# Antibody Fv design against a helix-turn-helix protein

The target was a helix-turn-helix domain-containing protein from Eubacteriales.

Target sequence: MAYPTFSQALYTLRTAQRLSQKDLAETVGIPQSTIANYESQRTNISQQNLVKLARFFHVPISRFYGIVEKTVDVSDLSGQKIELVKNYIRVLKEE

Starting Fv, numbered sequentially along each chain: VH: EVQLQQSGAELARPGASVKLSCKASGYTFTYYWMQWVKQRPGQGLEWIGAIFPLAGDTRYIQNFKGKATLTADKSSSTAYMQLSSLASEDSAVYYCARMIFNDDDFGMDYWGQGTSVTVSS VL: DIVMTQSPASLSMAIGEKVTIRCITSTDVLDYVNWYQQKPGEPPKLLISEANKLQPGVPSRFSSSGYGTDFVFTIENMLSEDVADYYCLQLYESPDTFGGGTKLEIK

The two are predicted to dock like this:
Amino acid sequence: MAYPTFSQALYTLRTAQRLSQKDLAETVGIPQSTIANYESQRTNISQQNLVKLARFFHVPISRFYGIVEKTVDVSDLSGQKIELVKNYIRVLKEE
Amino acid sequence: EVQLQQSGAELARPGASVKLSCKASGYTFTYYWMQWVKQRPGQGLEWIGAIFPLAGDTRYIQNFKGKATLTADKSSSTAYMQLSSLASEDSAVYYCARMIFNDDDFGMDYWGQGTSVTVSS
Amino acid sequence: DIVMTQSPASLSMAIGEKVTIRCITSTDVLDYVNWYQQKPGEPPKLLISEANKLQPGVPSRFSSSGYGTDFVFTIENMLSEDVADYYCLQLYESPDTFGGGTKLEIK
């Protein structure tokens, strides 16, 4: 799977912590019906609630959209070497 | 009423391991992330990671992956941190802290008293 | 990781003076910055949450403000009991990251 939906990610994170929708709702201060709506249907999520959920689960906000941020330290490399590393990364991703 | 009671000071040799404990009381242990924070002598605060005791799930900052291992015992309301392959830079005071999350407050509101770890040859 | 740049690193103030400590964040963290006080031999104590919410029992001479990337912590009328190390902490995105700290002393 390339990228899970917000609803899929929320379900996965909540169940990984072994929390019911009710338990999560009570813990983060978001109504249970709102949690259920997030998981079962497309509902606009406020920035505040998105941050609350990300902070509760100790994950970056990007986790809800299937993007895993990974970086490498290139601070000691020349600009030419940095471009070589970028190109190699691109080639690996295409495989 | 919330209390976090940490285990006593540790003296260890390089290469050894130590397991620190943090016993919680006065709240529902399993529903709050327990944080761990390092402070070297005369230095600032450094976040190590956190554990959600209900599921045993963990988070670590990159520098502590492989160094620290967080666990929890739900029946005794006790969180643990094991530090492995001890070196002089691991000499520090280690704190546990509860993360609170509600409409009025968000942060590490209750802290343990700290456990001093000294690594000497 | 979000970098917290706290300044100054140390500060000597006379009793009654105003203390100002700043934290600059590497990315927008909204109002998710907390301030901690740590006295010698003690664990840190939460003073202010979410940039401006004073914790119960904390004297009103303590305050903070900020939003986005620029945060200011203030002690009006410094007292000798305010001698401590002070830390900002961002809670917007894991991993939680502290500022480098400010050592506050009596002049």
């Amino acid at each position: 799977m390339a990228y899970p939906t917000f609803s899929q990610a929320l379900y996965t994170l909540r169940t990984a912590q072994r929390l019911s929708q009710k338990d999560l709702a009570e813990t983060v201060g978001i109504p249970q019906s709102t949690i259920a709506n997030y998981e079962s249907q497309r509902t606009n999520i406020s920035q505040q609630n998105l941050v609350k959920l990300a902070r509760f689960f100790h994950v970056p906000i990007s986790r809800f959209y299937g993007i895993v941020e990974k970086t490498v330290d290139v601070s000691d490399l020349s600009g030419q070497k940095i471009e070589l590393v970028k190109n190699y990364i691109r080639v690996l991703k295409e495989e | 009423e919330v209390q976090l009671q940490q285990s006593g000071a540790e003296l260890a040799r390089p290469g050894a391991s130590v397991k620190l404990s943090c016993k919680a009381s006065g709240y529902t242990f399993t529903y709050y992330w327990m944080q761990w924070v390092k402070q070297r002598p005369g230095q600032g605060l450094e976040w190590i990671g956190a554990i959600f005791p209900l599921a045993g799930d963990t988070r670590y900052i990159q520098n502590f992956k492989g160094k620290a291992t967080l666990t929890a015992d739900k029946s005794s309301s006790t969180a643990y941190m094991q530090l492995s392959s001890l070196a002089s830079e691991d000499s520090a005071v280690y704190y546990c802290a509860r993360m609170i999350f509600n409409d009025d407050d968000f942060g590490m509101d209750y802290w343990g008293q700290g456990t001093s770890v000294t690594v000497s040859s | 990781d979000i970098v917290m740049t706290q300044s100054p690193a140390s500060l000597s103030m006379a009793i009654g003076e105003k203390v100002t400590i700043r934290c600059i964040t590497s990315t927008d963290v909204l109002d998710y910055v907390n301030w901690y006080q740590q006295k010698p031999g003690e664990p840190p104590k939460l003073l202010i949450s979410e940039a401006n919410k004073l914790q119960p029992g904390v004297p009103s001479r303590f305050s903070s403000s900020g939003y986005g990337t620029d945060f200011v912590f203030t002690i009006e009328n410094m007292l000798s009991e305010d001698v401590a190390d002070y830390y900002c902490l961002q809670l917007y995105e894991s991993p939680d990251t502290f500022g480098g700290g400010t050592k506050l002393e009596i002049k």

All structures and outcomes described here came from computational predictions, and none was measured.

## Candidate 1

Serine in place of VL Asp96 was computed to be unfavorable, so the starting Fv remained the working design. This CDR-L3 aspartate had formed a salt bridge with target Arg55, and with serine the complex could not be modelled reliably. A short, neutral side chain probably could not replace that charge pairing.

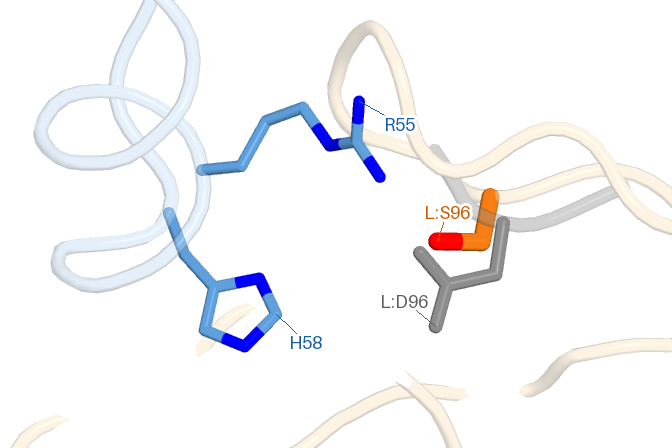
Serine in place of VL Asp96 near target Arg55 and His58, with the old side chain gray, the new one orange and target residues blue. Here and below, any dashes link polar atoms that lie close in one sampled model; some don't hold up in repeat predictions, and the text doesn't count them.

## Candidate 2

Leucine in place of VH Tyr31 was computed to be roughly neutral and was not adopted. In CDR-H1, tyrosine had rested against target Leu19 and Asp23 and hydrogen-bonded to the latter. Leucine kept only the packing against Asp23, suggesting that the ring and its hydrogen bond were dispensable.

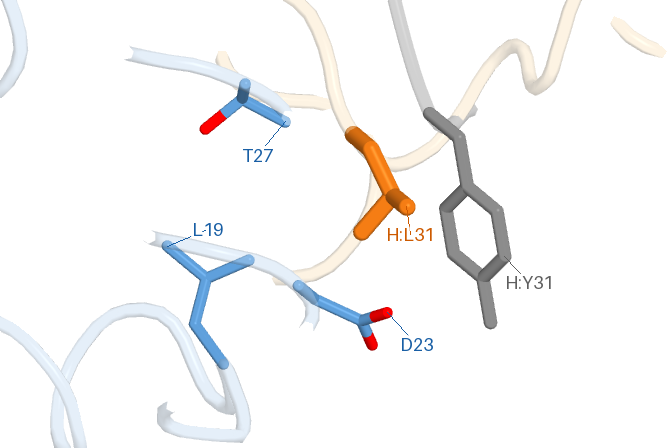
Leucine in place of VH Tyr31, with target Leu19, Asp23 and Thr27.

## Candidate 3

Isoleucine in place of VH Leu54, with aspartate in place of VL Glu93, gave an unfavorable computed result. The CDR-H2 leucine had lain against target Arg18, while the CDR-L3 glutamate only grazed target Arg55. Both changes preserved chemical character, yet no dependable binding arrangement emerged, leaving the cause unclear.

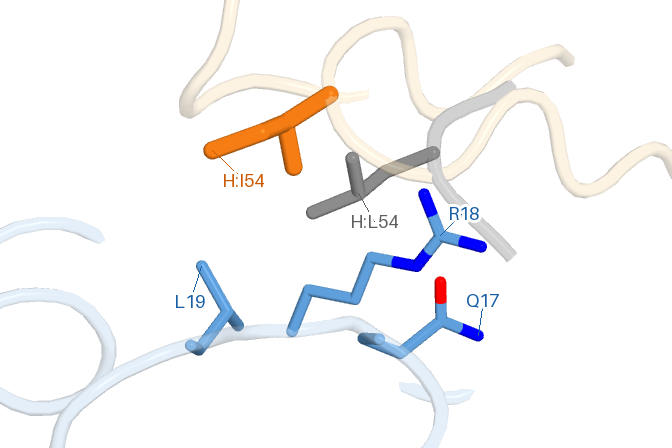
Isoleucine in place of VH Leu54, with target Gln17, Arg18 and Leu19.

## Candidate 4

Tyrosine in place of VH Trp33 and valine in place of VH Phe52 were together computed to be unfavorable. The CDR-H1 tryptophan had covered target Phe56, Phe57 and His58 and hydrogen-bonded to the Phe56 backbone. The CDR-H2 phenylalanine had met target Gln17, Leu19 and Phe56. The Fv's placement became uncertain, perhaps because smaller side chains left this patch poorly filled.

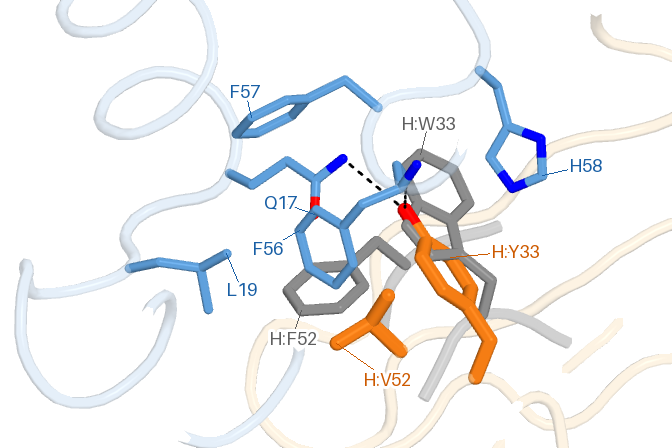
Tyrosine in place of VH Trp33 and valine in place of VH Phe52, with target Gln17, Leu19, Phe56, Phe57 and His58.

## Candidate 5

Isoleucine in place of VH Tyr31, with phenylalanine in place of VL Tyr92, was computed to be favorable, and both entered the working design. Isoleucine packed against target Leu19, Asp23 and now Glu26, and its backbone hydrogen-bonded to target Thr27. In CDR-L3, phenylalanine retained tyrosine's contacts with target Val51 and Ile61.

Elsewhere, VH Tyr32 reached target Thr27 and VL Ser94 gained a hydrogen bond to target His58, while losses included the salt bridge from VH Asp103 to target Lys52. A closer CDR-H1 fit may have outweighed the losses, but neither change was tested alone.

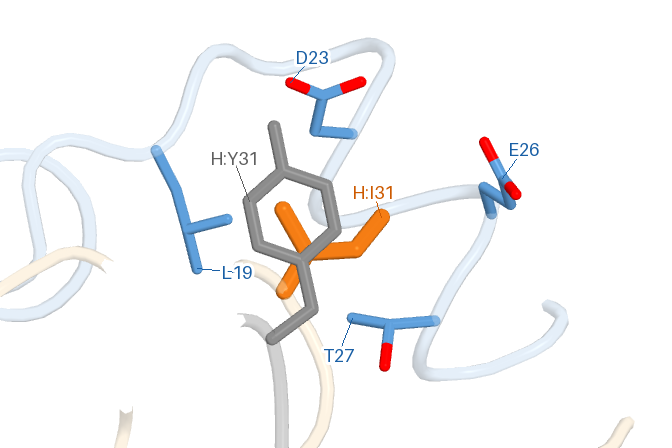
Isoleucine in place of VH Tyr31, with target Leu19, Asp23, Glu26 and Thr27.

## Candidate 6

With valine in place of VH Ile31 and isoleucine in place of VL Leu91, the computed effect was strongly unfavorable. VH Ile31 had spanned target Leu19, Asp23 and Glu26, and the backbone of VL Leu91, in CDR-L3, had hydrogen-bonded to target Arg55. No trustworthy pose remained to show whether valine's shorter reach or isoleucine's branching was responsible.

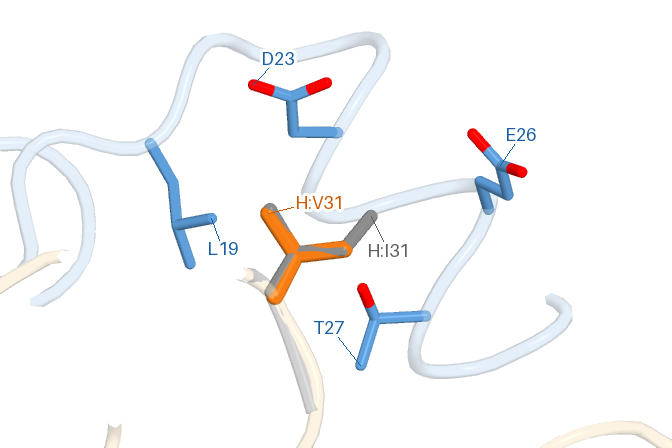
Valine in place of VH Ile31, with target Leu19, Asp23, Glu26 and Thr27.

## Candidate 7

Glutamine in place of VH Tyr32, paired with tryptophan in place of VL Glu93, was computed to be unfavorable. Glutamine only brushed target Thr27, where the CDR-H1 ring had packed, and tryptophan found no stable partner, whereas glutamate had grazed target Arg55. VL Ser94 also lost its hydrogen bond to target His58. The added bulk apparently offered little in return.

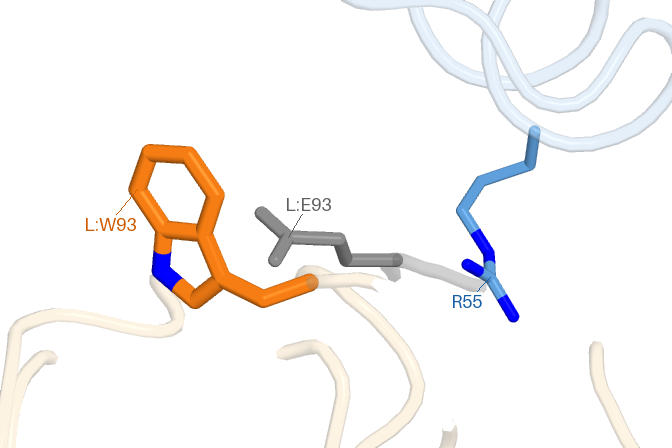
Tryptophan in place of VL Glu93, with target Arg55.

## Candidate 8

Asparagine in place of VL Asp31 was computed to be favorable and was carried forward. Neither residue at this CDR-L1 position contacted the target consistently. However, VH Asp103 regained its salt bridge with target Lys52, and VH Asp57 settled against target Gln17. Removing the charge may have acted indirectly, since local contacts did not explain the gain.

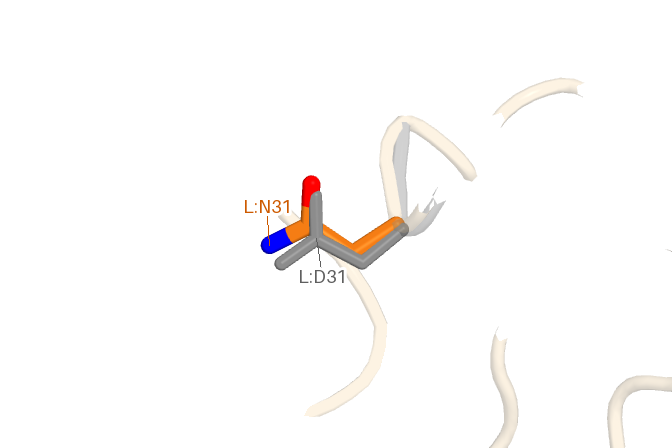
Asparagine in place of VL Asp31, with the earlier binder overlaid on the new pose and no target residue near enough to draw.

## Candidate 9

Methionine in place of VH Trp33 had a strongly unfavorable computed effect. The indole had packed against target Phe56 and His58 and hydrogen-bonded to the Phe56 backbone, and without it no reliable complex was predicted. Methionine has neither a flat ring nor a side-chain hydrogen-bond donor, so both features may have mattered. Candidate 4 was also consistent with a preference for the indole.

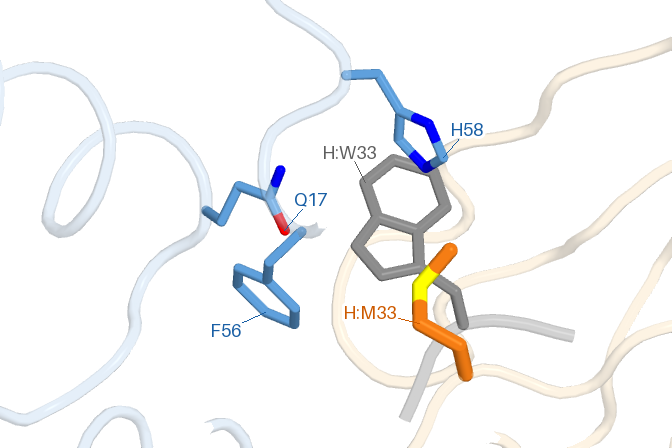
Methionine in place of VH Trp33, with target Gln17, Phe56 and His58.

## Candidate 10

Asparagine in place of VH Leu54 and tryptophan in place of VL Tyr32 were jointly computed to be unfavorable. Asparagine traded packing against target Arg18 and Leu19 for hydrogen bonds to the target backbone at Gln17 and Arg18. In CDR-L1, tryptophan extended contact from target Val51 to Lys52 and Arg55, but VL Phe92 left target Ile61. The new contacts may not have repaid the lost nonpolar packing.

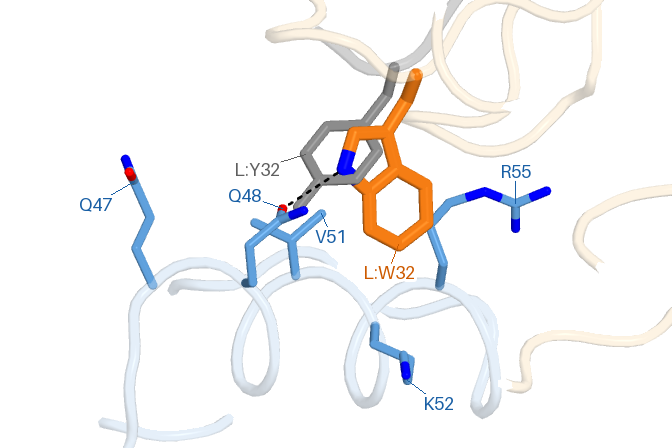
Tryptophan in place of VL Tyr32, with target Gln47, Gln48, Val51, Lys52 and Arg55.

## Candidate 11

For tyrosine in place of VH Leu54 with valine in place of VL Ser94, the computed outcome was highly unfavorable. Leucine had fitted against target Arg18 and Leu19, and the CDR-L3 serine had hydrogen-bonded to target His58. The candidate could not be positioned with confidence. Crowding by the ring and loss of the serine hydroxyl were both plausible causes.

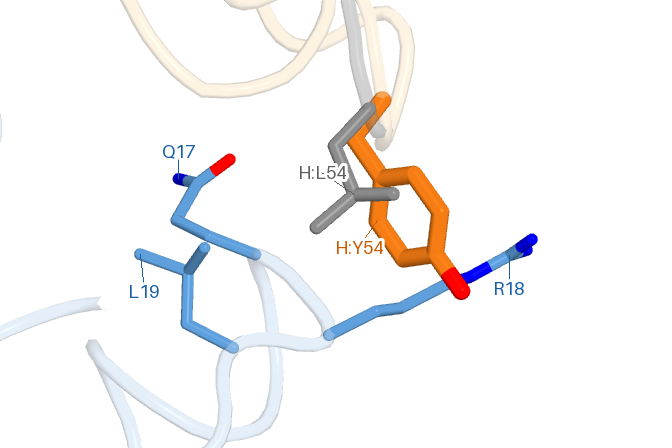
Tyrosine in place of VH Leu54, with target Gln17, Arg18 and Leu19.

## Candidate 12

Asparagine in place of VH Arg59, with methionine in place of VH Asn102, was computed to be unfavorable. The CDR-H2 arginine had reached target His58 and the Phe57 backbone. The Fv now sat differently, with the new asparagine against target Ser46 and hydrogen-bonded to the backbone of target Ile45 and Gln47. In CDR-H3, methionine skimmed target Arg55 instead of Thr27, Val28, Gly29 and Lys52. Either original residue might have helped orient the Fv.

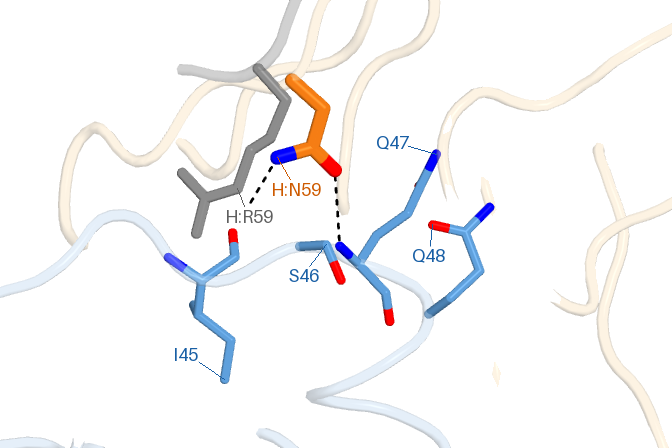
Asparagine in place of VH Arg59, with target Ile45, Ser46, Gln47 and Gln48 and the earlier binder overlaid on the new pose.

## Candidate 13

Serine in place of VH Ala55 and aspartate in place of VL Ser94 gave a favorable computed result and joined the working design. In CDR-H2, alanine had touched target Gln17 and Arg18, whereas serine packed against Gln17 and hydrogen-bonded to it. Aspartate preserved the hydrogen bond to target His58, packed against it and added a salt bridge to target Arg55. Better polar pairing at either site could explain the gain.

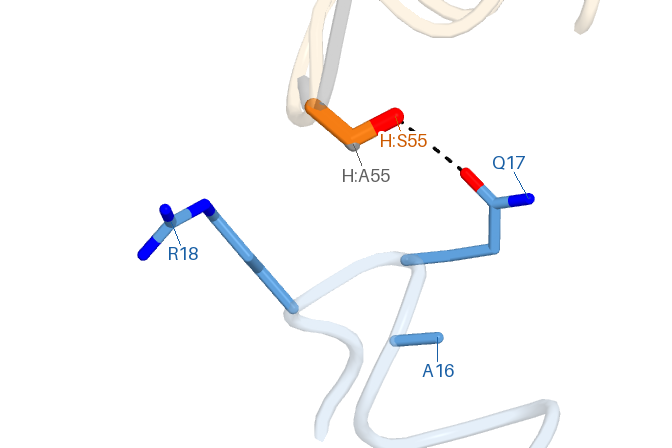
Serine in place of VH Ala55, with target Ala16, Gln17 and Arg18.

## Candidate 14

Tyrosine in place of VL Leu30, with threonine in place of VL Asp96, was computed to be strongly unfavorable. The pose shifted, and the CDR-L1 tyrosine lacked even leucine's faint contact with target Gln47 and Val51. Threonine merely grazed target Gln48, where aspartate had paired with target Arg55. Together with candidate 1, this suggested that VL position 96 needed its charge.

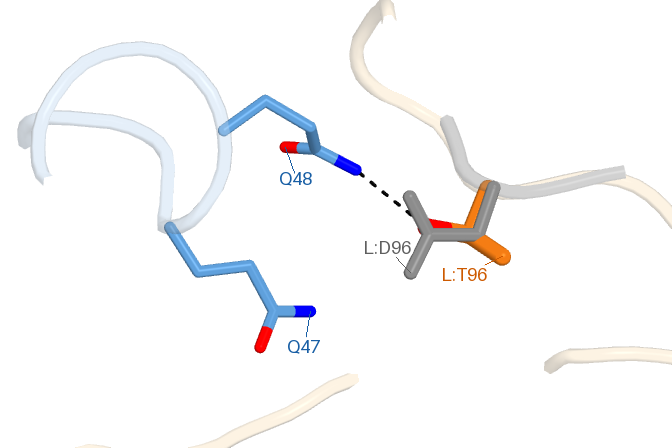
Threonine in place of VL Asp96, with target Gln47 and Gln48 and the earlier binder overlaid on the new pose.

## Candidate 15

With threonine in place of VH Ser55 and glutamate in place of VL Asp94, the computed result was unfavorable. Threonine kept the contacts with target Gln17 and reached Arg18. Glutamate still engaged target His58 but lost the salt bridge to Arg55, hinting that length mattered as well as charge. Some VH contacts also disappeared, including Ile31 against target Glu26 and Leu54 against target Leu19.

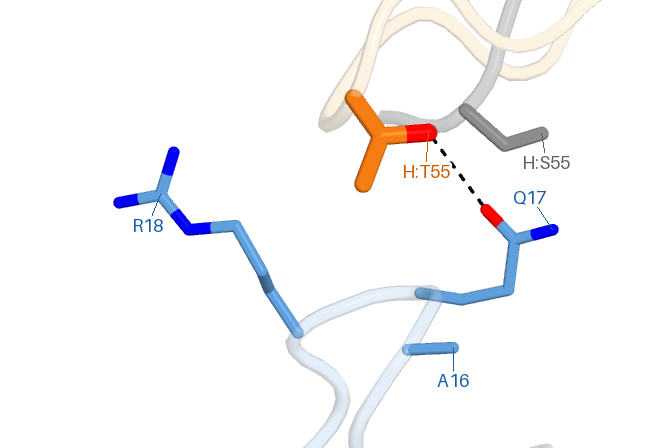
Threonine in place of VH Ser55, with target Ala16, Gln17 and Arg18.

## Candidate 16

Asparagine in place of VH Asp57 and isoleucine in place of VL Leu91 were computed to be unfavorable as a pair. The CDR-H2 asparagine retained the contacts with target Gln17, and isoleucine kept the backbone hydrogen bond to target Arg55. VH Arg59 lost its hydrogen bond to the target Phe57 backbone, while the VL Phe92 backbone gained one to target Arg55. This exchange did not clearly explain the result.

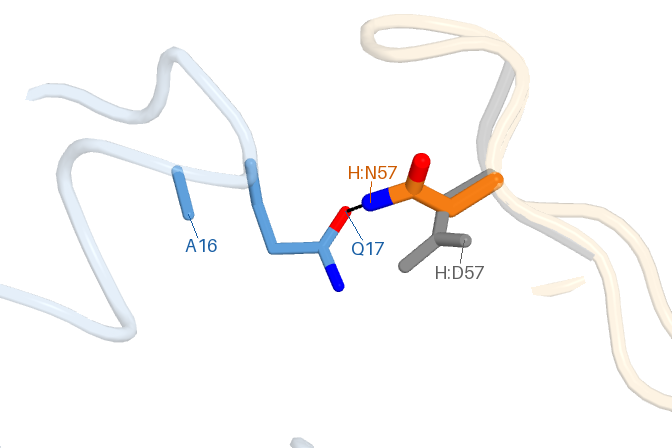
Asparagine in place of VH Asp57, with target Ala16 and Gln17.

## Candidate 17

Histidine in place of VH Thr28, with tyrosine in place of VH Phe101, was computed to be favorable, and both were kept. The CDR-H1 histidine hydrogen-bonded to target Glu26, which threonine had scarcely reached. In CDR-H3, tyrosine lay against target Arg55 and Phe56 as phenylalanine had. The new hydrogen bond was a plausible contributor, although the changes were not separated.

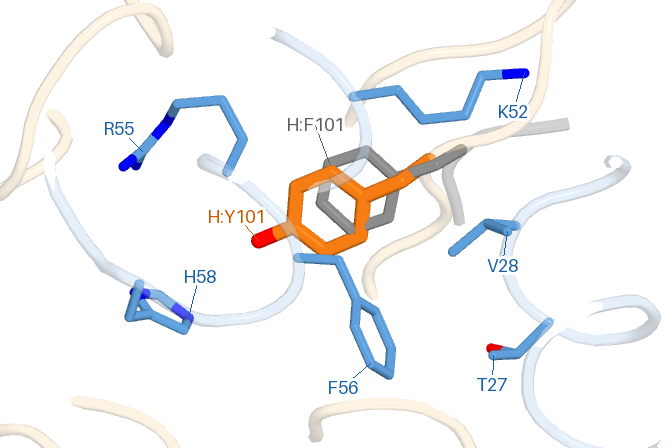
Tyrosine in place of VH Phe101, with target residues including Lys52, Arg55 and Phe56.

## Candidate 18

Tyrosine in place of VH Asp57 and glycine in place of VH Tyr101 produced a strongly unfavorable computed outcome. Aspartate had hydrogen-bonded to target Gln17, and the CDR-H3 ring had covered target Arg55 and Phe56. No convincing complex emerged. Glycine may have left a cavity and loosened its loop, while the new tyrosine may have crowded target Gln17.

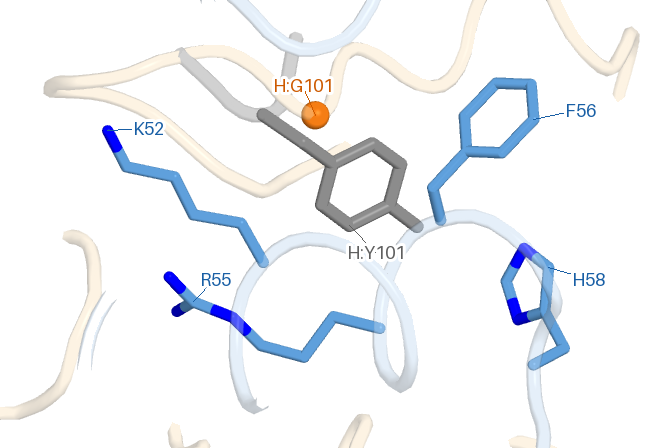
Glycine in place of VH Tyr101, with target Lys52, Arg55, Phe56 and His58.

## The resulting design and the target's preferences

Candidate 17 was the best overall, computed to be far more favorable than the start, with a confidently predicted interface. It carried VH His28, Ile31, Ser55 and Tyr101, together with VL Asn31, Phe92 and Asp94.

Final sequence: VH: EVQLQQSGAELARPGASVKLSCKASGYHFTIYWMQWVKQRPGQGLEWIGAIFPLSGDTRYIQNFKGKATLTADKSSSTAYMQLSSLASEDSAVYYCARMIYNDDDFGMDYWGQGTSVTVSS VL: DIVMTQSPASLSMAIGEKVTIRCITSTDVLNYVNWYQQKPGEPPKLLISEANKLQPGVPSRFSSSGYGTDFVFTIENMLSEDVADYYCLQLFEDPDTFGGGTKLEIK

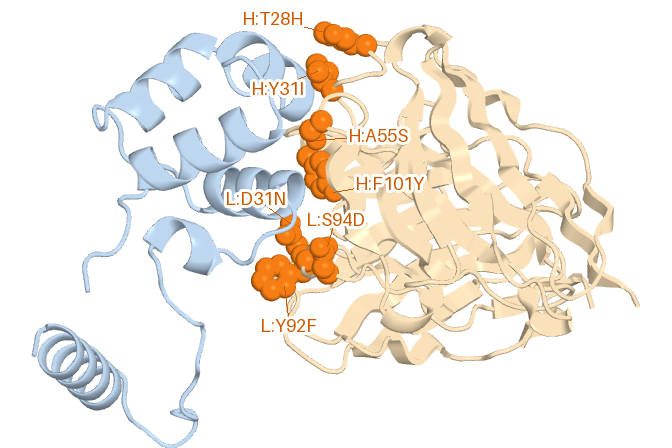
The whole final complex, with the target pale blue, the binder pale orange and side chains that differ from the start as orange spheres.

The predictions favored surrounding target Arg55 with aspartates at VL 94 and 96, backbone hydrogen bonds from VL 91 and 92, and aromatic rings at VH 101 and 106. Nearby, they favored VH Trp33 and Phe52 over target Phe56, while VH Asp103 paired with target Lys52 and VH Arg59 lay against target His58.

From target Arg18 to Thr27, the preferred packing came from VH Leu54, Ile31 and Tyr32. Polar partners completed the fit, with VH Ser55 and Asp57 at target Gln17 and VH His28 at target Glu26. Outside the direct contacts, asparagine was favored over aspartate at VL 31.

The predictions argued most directly against removing the charge of VL Asp96 or the indole of VH Trp33. With less certainty, because the changes came in pairs, they also discouraged replacing VH Leu54, lengthening VL Asp94, putting isoleucine at VL 91 or stripping the ring from VH 101.